# Nanobody substitutions against a Micrarchaeota protein

The target was the dinitrogenase iron-molybdenum cofactor biosynthesis domain-containing protein from a Micrarchaeota archaeon.

Target sequence: MIEEYSFGRIVISGKEYSNDVILIGGKVYPEWWRRKGHFLSREDLGPILKAQIRTLIIGKGYNSVMRIGEDVREYCREKGIELIELGSREAVEKVNELMWGKRHATKDDADSAKPAKGIAAGIHLTC

Starting nanobody (VHH), numbered sequentially along the chain: QVQLVESGGGVVQAGGSLRLSCAASGSLSNIYQVAWYRQAPGNVRRLVAAIAVDADKANYEDSVRGRFTISRDNAENTVSLQMNSLKPEDTAIYYCNVKHAPGDYLGYEESWGQGTQVTVSS

Co-folded model of the target and the binder:
């Protein structure tokens, strides 16, 4: 579960990350980079390309500077994947909602919940 | 490789201003981002301001927005942070950072300065 997000910083399941991350079914793939920095191409999806997902959430950065390439959009259309692109603050909230079914209201319920299958995310932490 | 050296830190009264400067030495190619981070005593290093170089856009952590201005001078290979209306909670070691790909695409390469102390007294 994503516990905190701020400019350049994210806390997931008690661990802090200062570089971009991919999440697939609750598993964190740290040190996510792209060939063109603030431009996401299909090859940059990495482990997402091998996952069986129905929804891909892309956090475009704190100020939504990251652009999403048409090849990513085409990939999602071809696979029947719903692409949700948001600024990273909103993307974090959406990941918690869809992957964890979660708000902060009931800690005990959250501890027993397993991450939803078929959800992946790529979160750009800075601009 | 690239070495970064910060300067401009010091002691200032609350409400005052300081200007930090970061000089890069060595080759800078394919820079994606220049940034300032800070680390208060007992805390983790946190991003304060960054320029997304490929989009030519600056952004700021909420607590400094409107008070701090990040800029860079491409010709001089310098990055600056103008800090106005300083508060005691701005007291920290400030670090310059760049992200770049120095010709072999194996992922981001980062360079960090050694840091410069900023102390804001009440």
């Amino acid at each position: 579960m994503i516990e905190e997000y701020s400019f350049g910083r994210i806390v997931i399941s008690g661990k802090e990350y200062s570089n971009d991350v991919i999440l697939i079914g609750g598993k964190v793939y740290p040190e996510w980079w792209r060939r063109k920095g603030h431009f996401l191409s299909r090859e940059d999806l990495g482990p997402i390309l091998k996952a069986q997902i129905r929804t891909l959430i892309i956090g475009k950065g704190y100020n939504s500077v990251m652009r999403i390439g048409e090849d990513v959009r085409e990939y999602c259309r071809e696979k029947g994947i719903e692409l949700i692109e948001l600024g990273s603050r909103e993307a974090v909230e959406k990941v918690n909602e869809l992957m964890w079914g979660k708000r902060h209201a009931t800690k005990d319920d959250a501890d027993s919940a397993k991450p939803a299958k078929g959800i992946a995310a790529g979160i750009h932490l800075t601009c | 490789q690239v070495q970064l050296v910060e300067s401009g830190g010091g002691v200032v009264q609350a409400g005052g201003s300081l200007r930090l400067s970061c000089a890069a030495s060595g080759s800078l190619s394919n820079i994606y981002q220049v940034a300032w981070y800070r680390q208060a005593p007992g805390n983790v290093r946190r991003l304060v301001a960054a320029i997304a170089v490929d989009a030519d856009k600056a952004n700021y952590e909420d607590s400094v927005r409107g008070r701090f201005t990040i800029s860079r001078d491409n010709a001089e290979n310098t990055v600056s942070l103008q800090m106005n209306s300083l508060k005691p909670e701005d007291t920290a070691i400030y670090y310059c950072n760049v992200k770049h790909a120095p010709g072999d695409y194996l992922g981001y390469e980062e360079s960090w300065g050694q840091g410069t102390q900023v102390t804001v007294s009440s």

All structures and effects on binding described here came from computation rather than measurement.

## The CDR2 and CDR3 loops

Round 1 applied N59R+Y108R to the starting nanobody, the initial template. In CDR2, Asn59 lay against target Phe7, Tyr62 and Asn63 and hydrogen-bonded to the last; in CDR3, Tyr108 touched target Trp33 and Gly37, bonding to the glycine's backbone. The variant ranked far worse and was dropped. It could not be placed reliably on the target. Two long, charged side chains may have suited these partly aromatic surfaces poorly, but neither could be blamed alone.

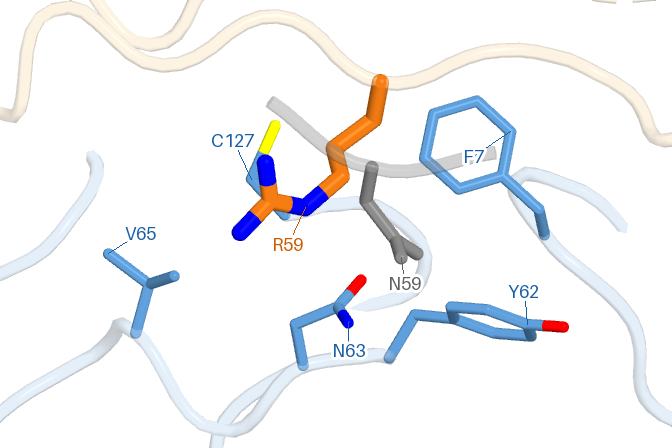
N59R near target Phe7, Tyr62 and Asn63, with the old side chain in gray, the new one in orange and target residues in blue. In every panel, a dashed line is a polar contact in that particular model; only those that persist from model to model count as bonds in the text.

Round 2 made the single substitution N59W, at the same asparagine facing target Phe7, Tyr62 and Asn63. The predicted effect was strongly negative, and again no dependable binding arrangement emerged. With arginine and tryptophan both much larger than asparagine, a shortage of room was a plausible cause.

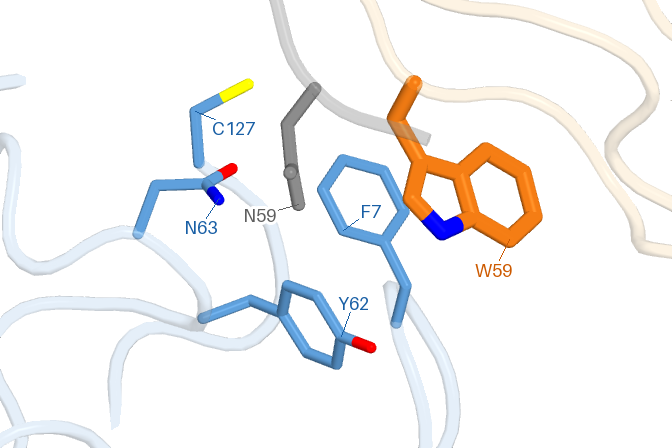
N59W beside target Phe7, Tyr62, Asn63 and Cys127.

In round 3, D54E lengthened a CDR2 aspartate that rested on target His38 and hydrogen-bonded to it. This design ranked worse, so the template stood. Its position on the target was too uncertain to read contacts from; perhaps the negative charge fitted less well when held farther out.

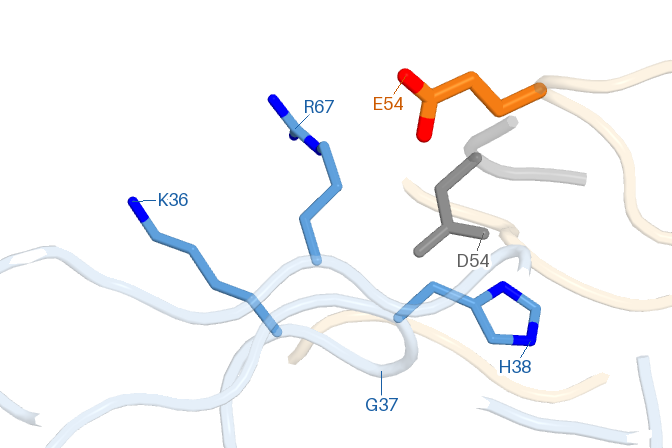
D54E with target Lys36, Gly37, His38 and Arg67.

## Around target Trp33, Gly37 and Thr126

Round 4 introduced E109P in CDR3, where the glutamate had no consistent contact with the target. The design ranked far better and became the template. Pro109 settled against target Trp33, while binder Ala101 reached target Lys36, Pro102 met target Arg35, and Gly103 formed a backbone-to-backbone hydrogen bond with that arginine. Binder Lys57 and Tyr108 lost their respective contacts with target Val65 and Trp33. Proline restricts the backbone and sits well on aromatic rings, so it probably both supplied a contact and shaped the loop.

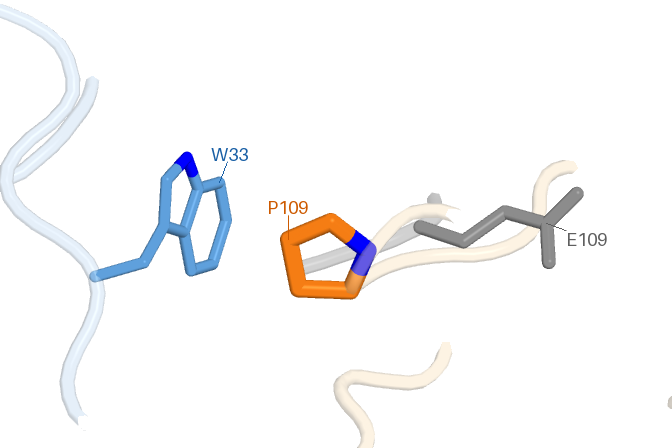
E109P next to target Trp33.

Round 5 tested Y32I in CDR1, whose tyrosine now leaned on target Gly37 and His38. The predicted effect was large and negative, and Tyr32 stayed. Isoleucine only grazed those residues. CDR2 also shifted its contacts toward target His38 and away from Val65 and Asn63, and framework Arg46 met target Arg9. A short, branched side chain apparently could not replace the reach and flat face of the ring.

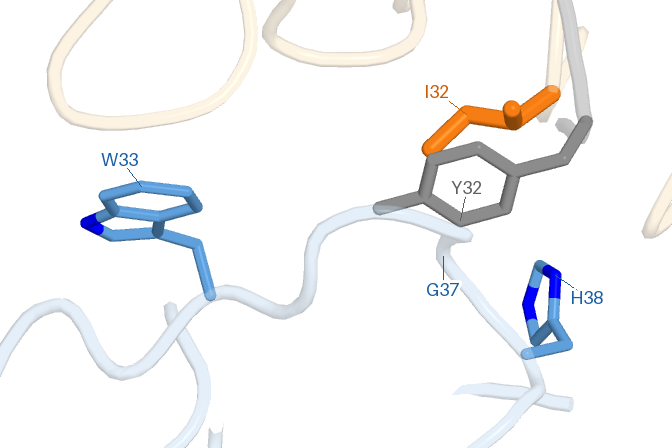
Y32I with target Trp33, Gly37 and His38.

Round 6 combined Q33E+E110Q. Gln33 in CDR1 had hydrogen-bonded to target Thr126, and Glu110 in CDR3 had touched target Trp33. The pair ranked better and was carried forward. Glu33 kept the bond and also packed against Thr126, while Gln110 stayed on Trp33. A closer fit at the threonine or the removal of a charge beside the tryptophan could have helped, but the two were not tested separately.

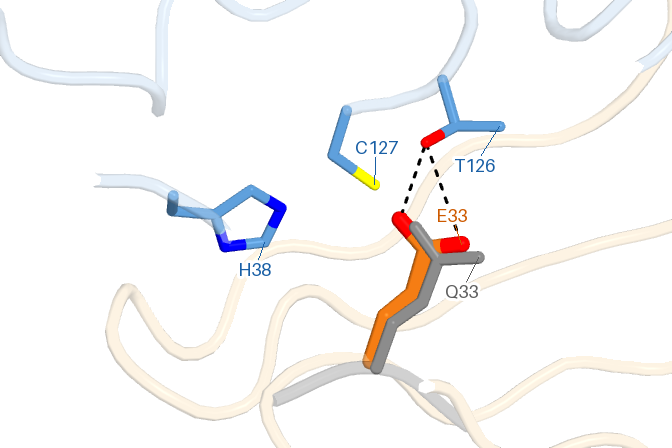
Q33E near target His38, Thr126 and Cys127.

In round 7, Y105R replaced a CDR3 tyrosine lying against target Arg35. The ranking hardly moved, and the template was retained. The new arginine found no lasting partner, which suggested that the tyrosine's contact had contributed little.

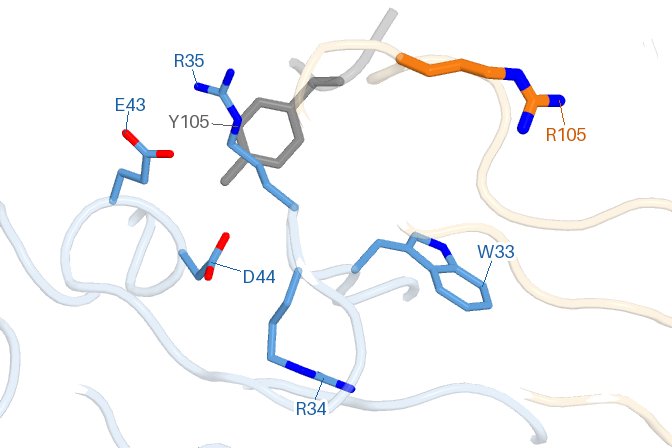
Y105R with target Trp33, Arg34, Arg35, Glu43 and Asp44.

## CDR2 beside target His38

Round 8 applied D54Q to the aspartate that touched and hydrogen-bonded to target His38. The predicted effect was about neutral, leaving Asp54 in the template. Glutamine made no persistent contact, so the bond to the histidine seemed dispensable here.

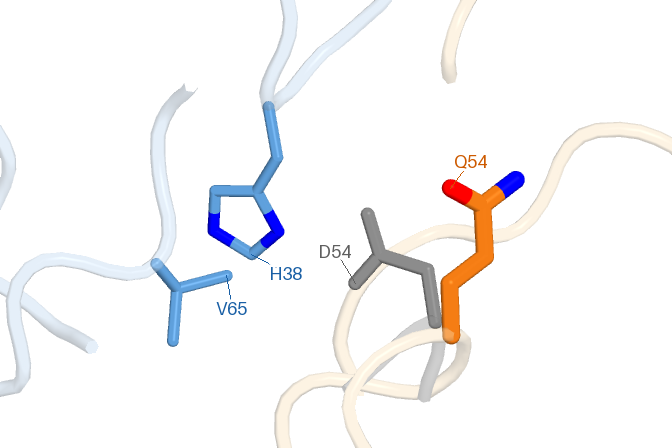
D54Q beside target His38 and Val65.

Round 9 tried A52S+D54Q, altering both that aspartate and CDR2 Ala52, which sat against target Val65 and Cys127. The combination ranked worse and was set aside. Ser52 kept the alanine's contacts and added a hydrogen bond to target His38, which Gln54 only brushed, while binder Gly103 lost a hydrogen bond to target Arg35. Since D54Q alone had been neutral, serine was the likelier cause, at least in this pairing; its hydroxyl may have suited the largely nonpolar spot poorly.

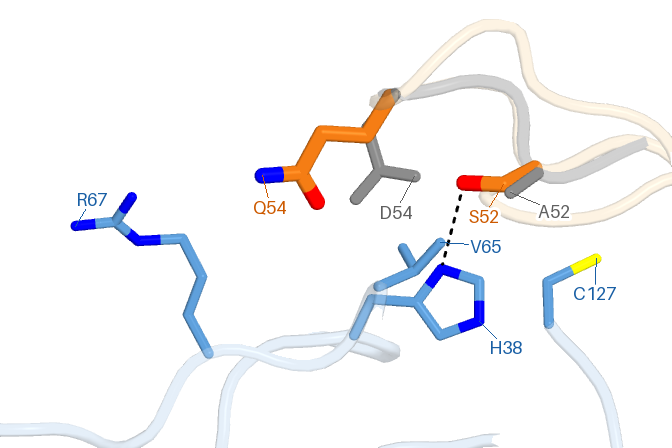
A52S+D54Q with target His38, Val65, Arg67 and Cys127.

Round 10 made D54N, exchanging the same partner of target His38 for an uncharged residue of similar size. It ranked roughly level with the template and was not adopted. Asparagine held no regular contact, again implying that this hydrogen bond added little.

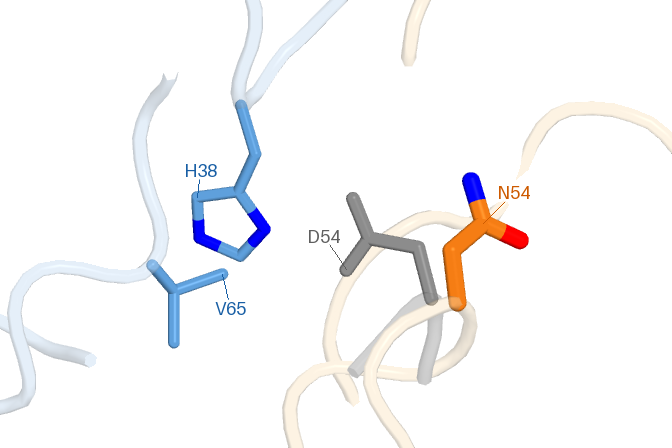
D54N near target His38 and Val65.

## Across the three CDRs

Round 11 paired Y32R+N59K. Binder Tyr32 had covered target Gly37 and His38, and Asn59 had lain against target Phe7, Tyr62 and Asn63. A strongly negative predicted effect ruled the pair out. No trustworthy placement was found. The result matched earlier losses at both positions and may have reflected a poor fit for flexible, positive side chains, though each one's share was unknown.

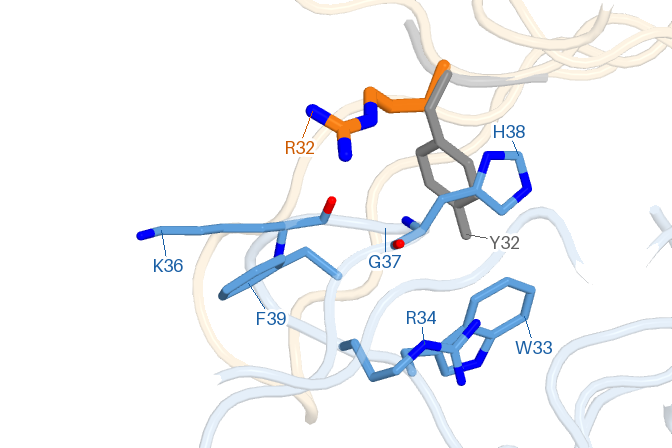
Y32R, with the variant laid onto the earlier design's pose, near target Trp33, Gly37 and His38.

In round 12, Q110S shortened the CDR3 glutamine resting on target Trp33. The variant ranked worse, and Gln110 was kept. Serine had no stable contact; binder Lys99 also left Trp33, and Gly103 lost its backbone pairing with target Arg35. Both glutamate and glutamine had reached the tryptophan, so length at this position probably helped support the loop.

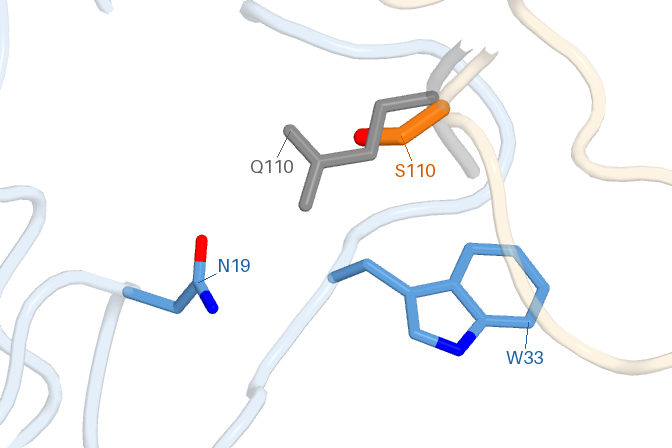
Q110S with target Asn19 and Trp33.

Round 13 put A101D+G103E into CDR3, where Ala101 touched target Lys36 and the Gly103 backbone hydrogen-bonded to target Arg35. The ranking was essentially unchanged, and the template stood. Both contacts survived, Asp101 bonded to the backbone of target Gly37, Glu103 formed salt bridges with target Arg35 and Lys36, and binder Pro102 reached target Arg34. These gains did not explain the flat result, although the cost of stripping water from charged groups may have offset them.

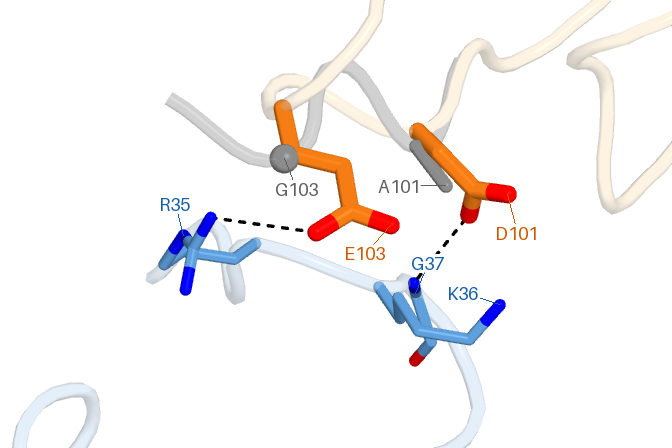
A101D+G103E alongside target Arg35, Lys36 and Gly37.

Round 14 tested E33F+G103Y, replacing the glutamate hydrogen-bonded to target Thr126 and the glycine paired with target Arg35. This design ranked far worse and was discarded. Its modelled placement was unreliable. Phenylalanine could not have made the glutamate's hydrogen bond, and either ring might have crowded the interface.

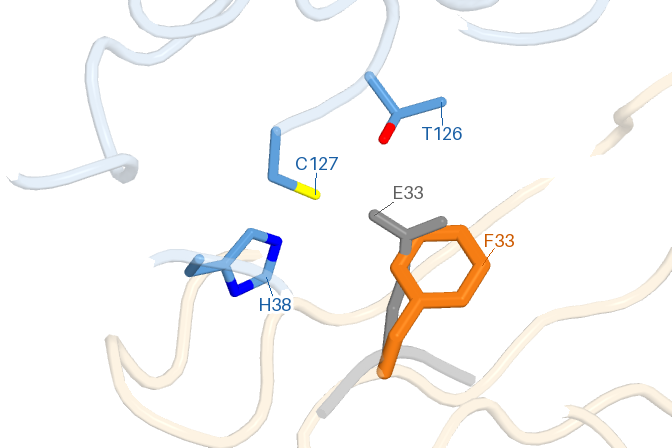
E33F near target His38, Thr126 and Cys127.

Round 15 brought in A55L+G103N. Ala55 in CDR2 had touched target Val65, while Gly103 had bonded through its backbone to target Arg35. The predicted effect was negative, so neither was kept. Leu55 still met Val65, but Asn103 had no sustained contact and binder Ala101 parted from target Lys36. A disturbed CDR3 was a possible explanation, though a cost from the leucine could not be excluded.

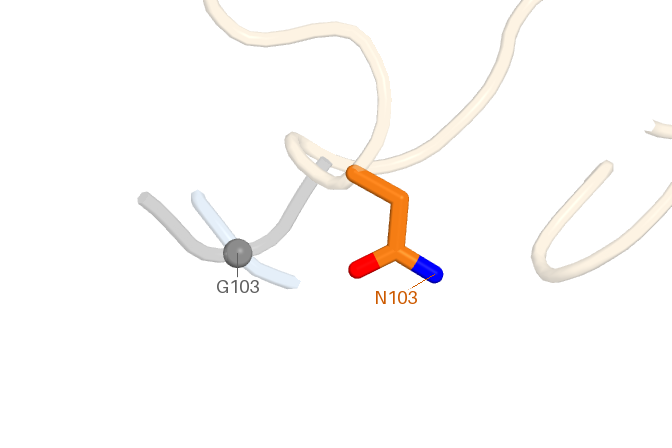
G103N, with the old binder laid onto the new pose.

In round 16, E33N+Y105F changed the glutamate that packed against and bonded to target Thr126, along with the tyrosine on target Arg35. The variant ranked far worse than the template, which remained in place. Asn33 only skimmed target Thr126 and Cys127, and Phe105 held no steady contact. Binder Ala50 left target Phe7, while Arg46 met target Arg9. Losing the Tyr105 contact had been harmless in round 7, so suspicion fell on the shorter side chain at position 33, without proof.

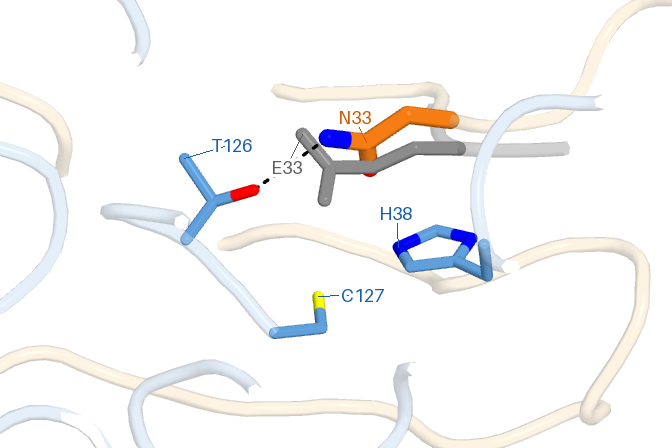
E33N beside target His38, Thr126 and Cys127.

## At target Asn63 and Arg35

Round 17 combined K57I+P102T. Lys57 in CDR2 had been only marginally in touch with target Asn63, Val65 and Cys127, as had Pro102 in CDR3 with target Arg35. The predicted effect was positive, and both entered the template. Ile57 packed against Asn63, and Thr102 made a backbone-to-backbone hydrogen bond with Arg35. Replacing proline frees a backbone NH and relaxes the chain, which may have allowed that pairing, but either substitution could have produced the gain.

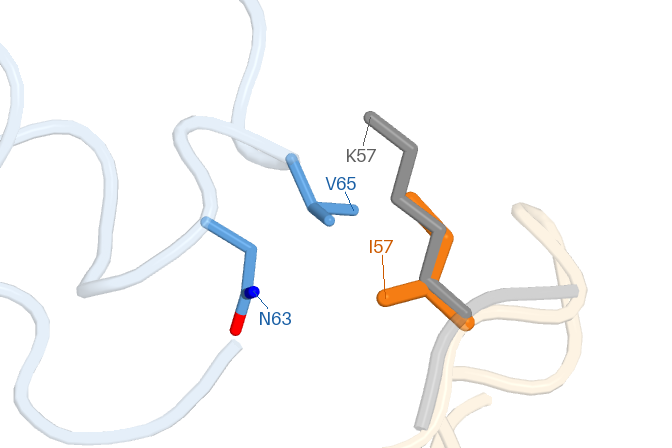
K57I next to target Asn63 and Val65.

Round 18 applied T102L to the threonine whose backbone now paired with target Arg35. It made no appreciable difference to the ranking, and Thr102 stayed. Leucine preserved the bond and added packing against the arginine, suggesting that the backbone mattered more here than the side chain.

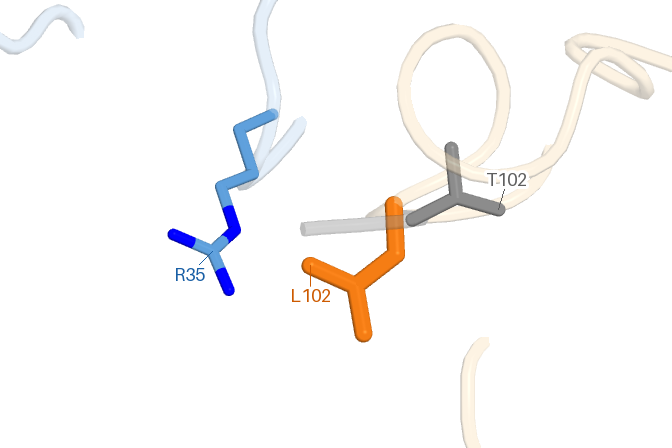
T102L with target Arg35.

## The whole interface

The best design was the template from round 17, carrying Q33E+K57I+P102T+E109P+E110Q. It ranked far better than the starting nanobody, and its interface was predicted with confidence.

Final sequence: QVQLVESGGGVVQAGGSLRLSCAASGSLSNIYEVAWYRQAPGNVRRLVAAIAVDADIANYEDSVRGRFTISRDNAENTVSLQMNSLKPEDTAIYYCNVKHATGDYLGYPQSWGQGTQVTVSS

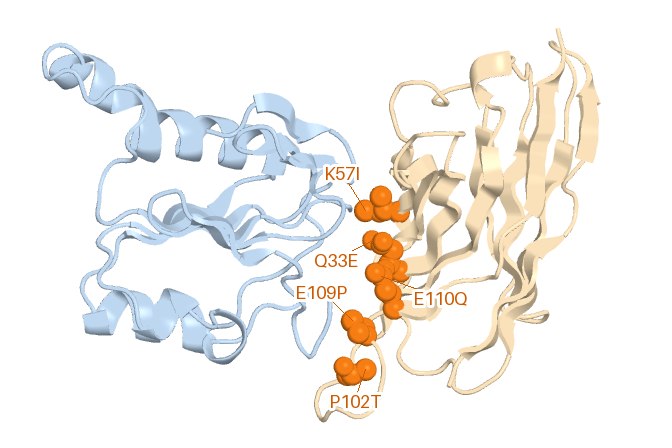
The final complex, with the target in pale blue, the binder in pale orange and side chains that differ from the start as orange spheres.

The predictions favored a CDR3 that gathered Lys99, Pro109 and Gln110 around target Trp33 and paired the backbone of residues 102 and 103 with target Arg35. Proline at 109 gave the clearest single gain, and position 110 appeared to need more reach than serine offered. Threonine and leucine served about equally at 102. In CDR1, the preference was for tyrosine at 32 over target Gly37 and His38, and for a polar side chain at 33 long enough to hydrogen-bond to target Thr126.

In CDR2, the predictions favored compact residues: asparagine at 59 against target Phe7, Tyr62 and Asn63 and, on evidence from paired substitutions only, alanines at 52 and 55 by target Val65. Isoleucine at 57, on target Asn63, was part of a favorable pair. Position 54 accepted aspartate or either amide, whereas glutamate ranked worse in the starting design. Extra salt bridges to target Arg35 and Lys36 brought no predicted benefit. The changes to avoid were bulk at binder position 59, loss of the ring at 32, shortening at 110 and, probably, loss of the hydrogen bond from 33.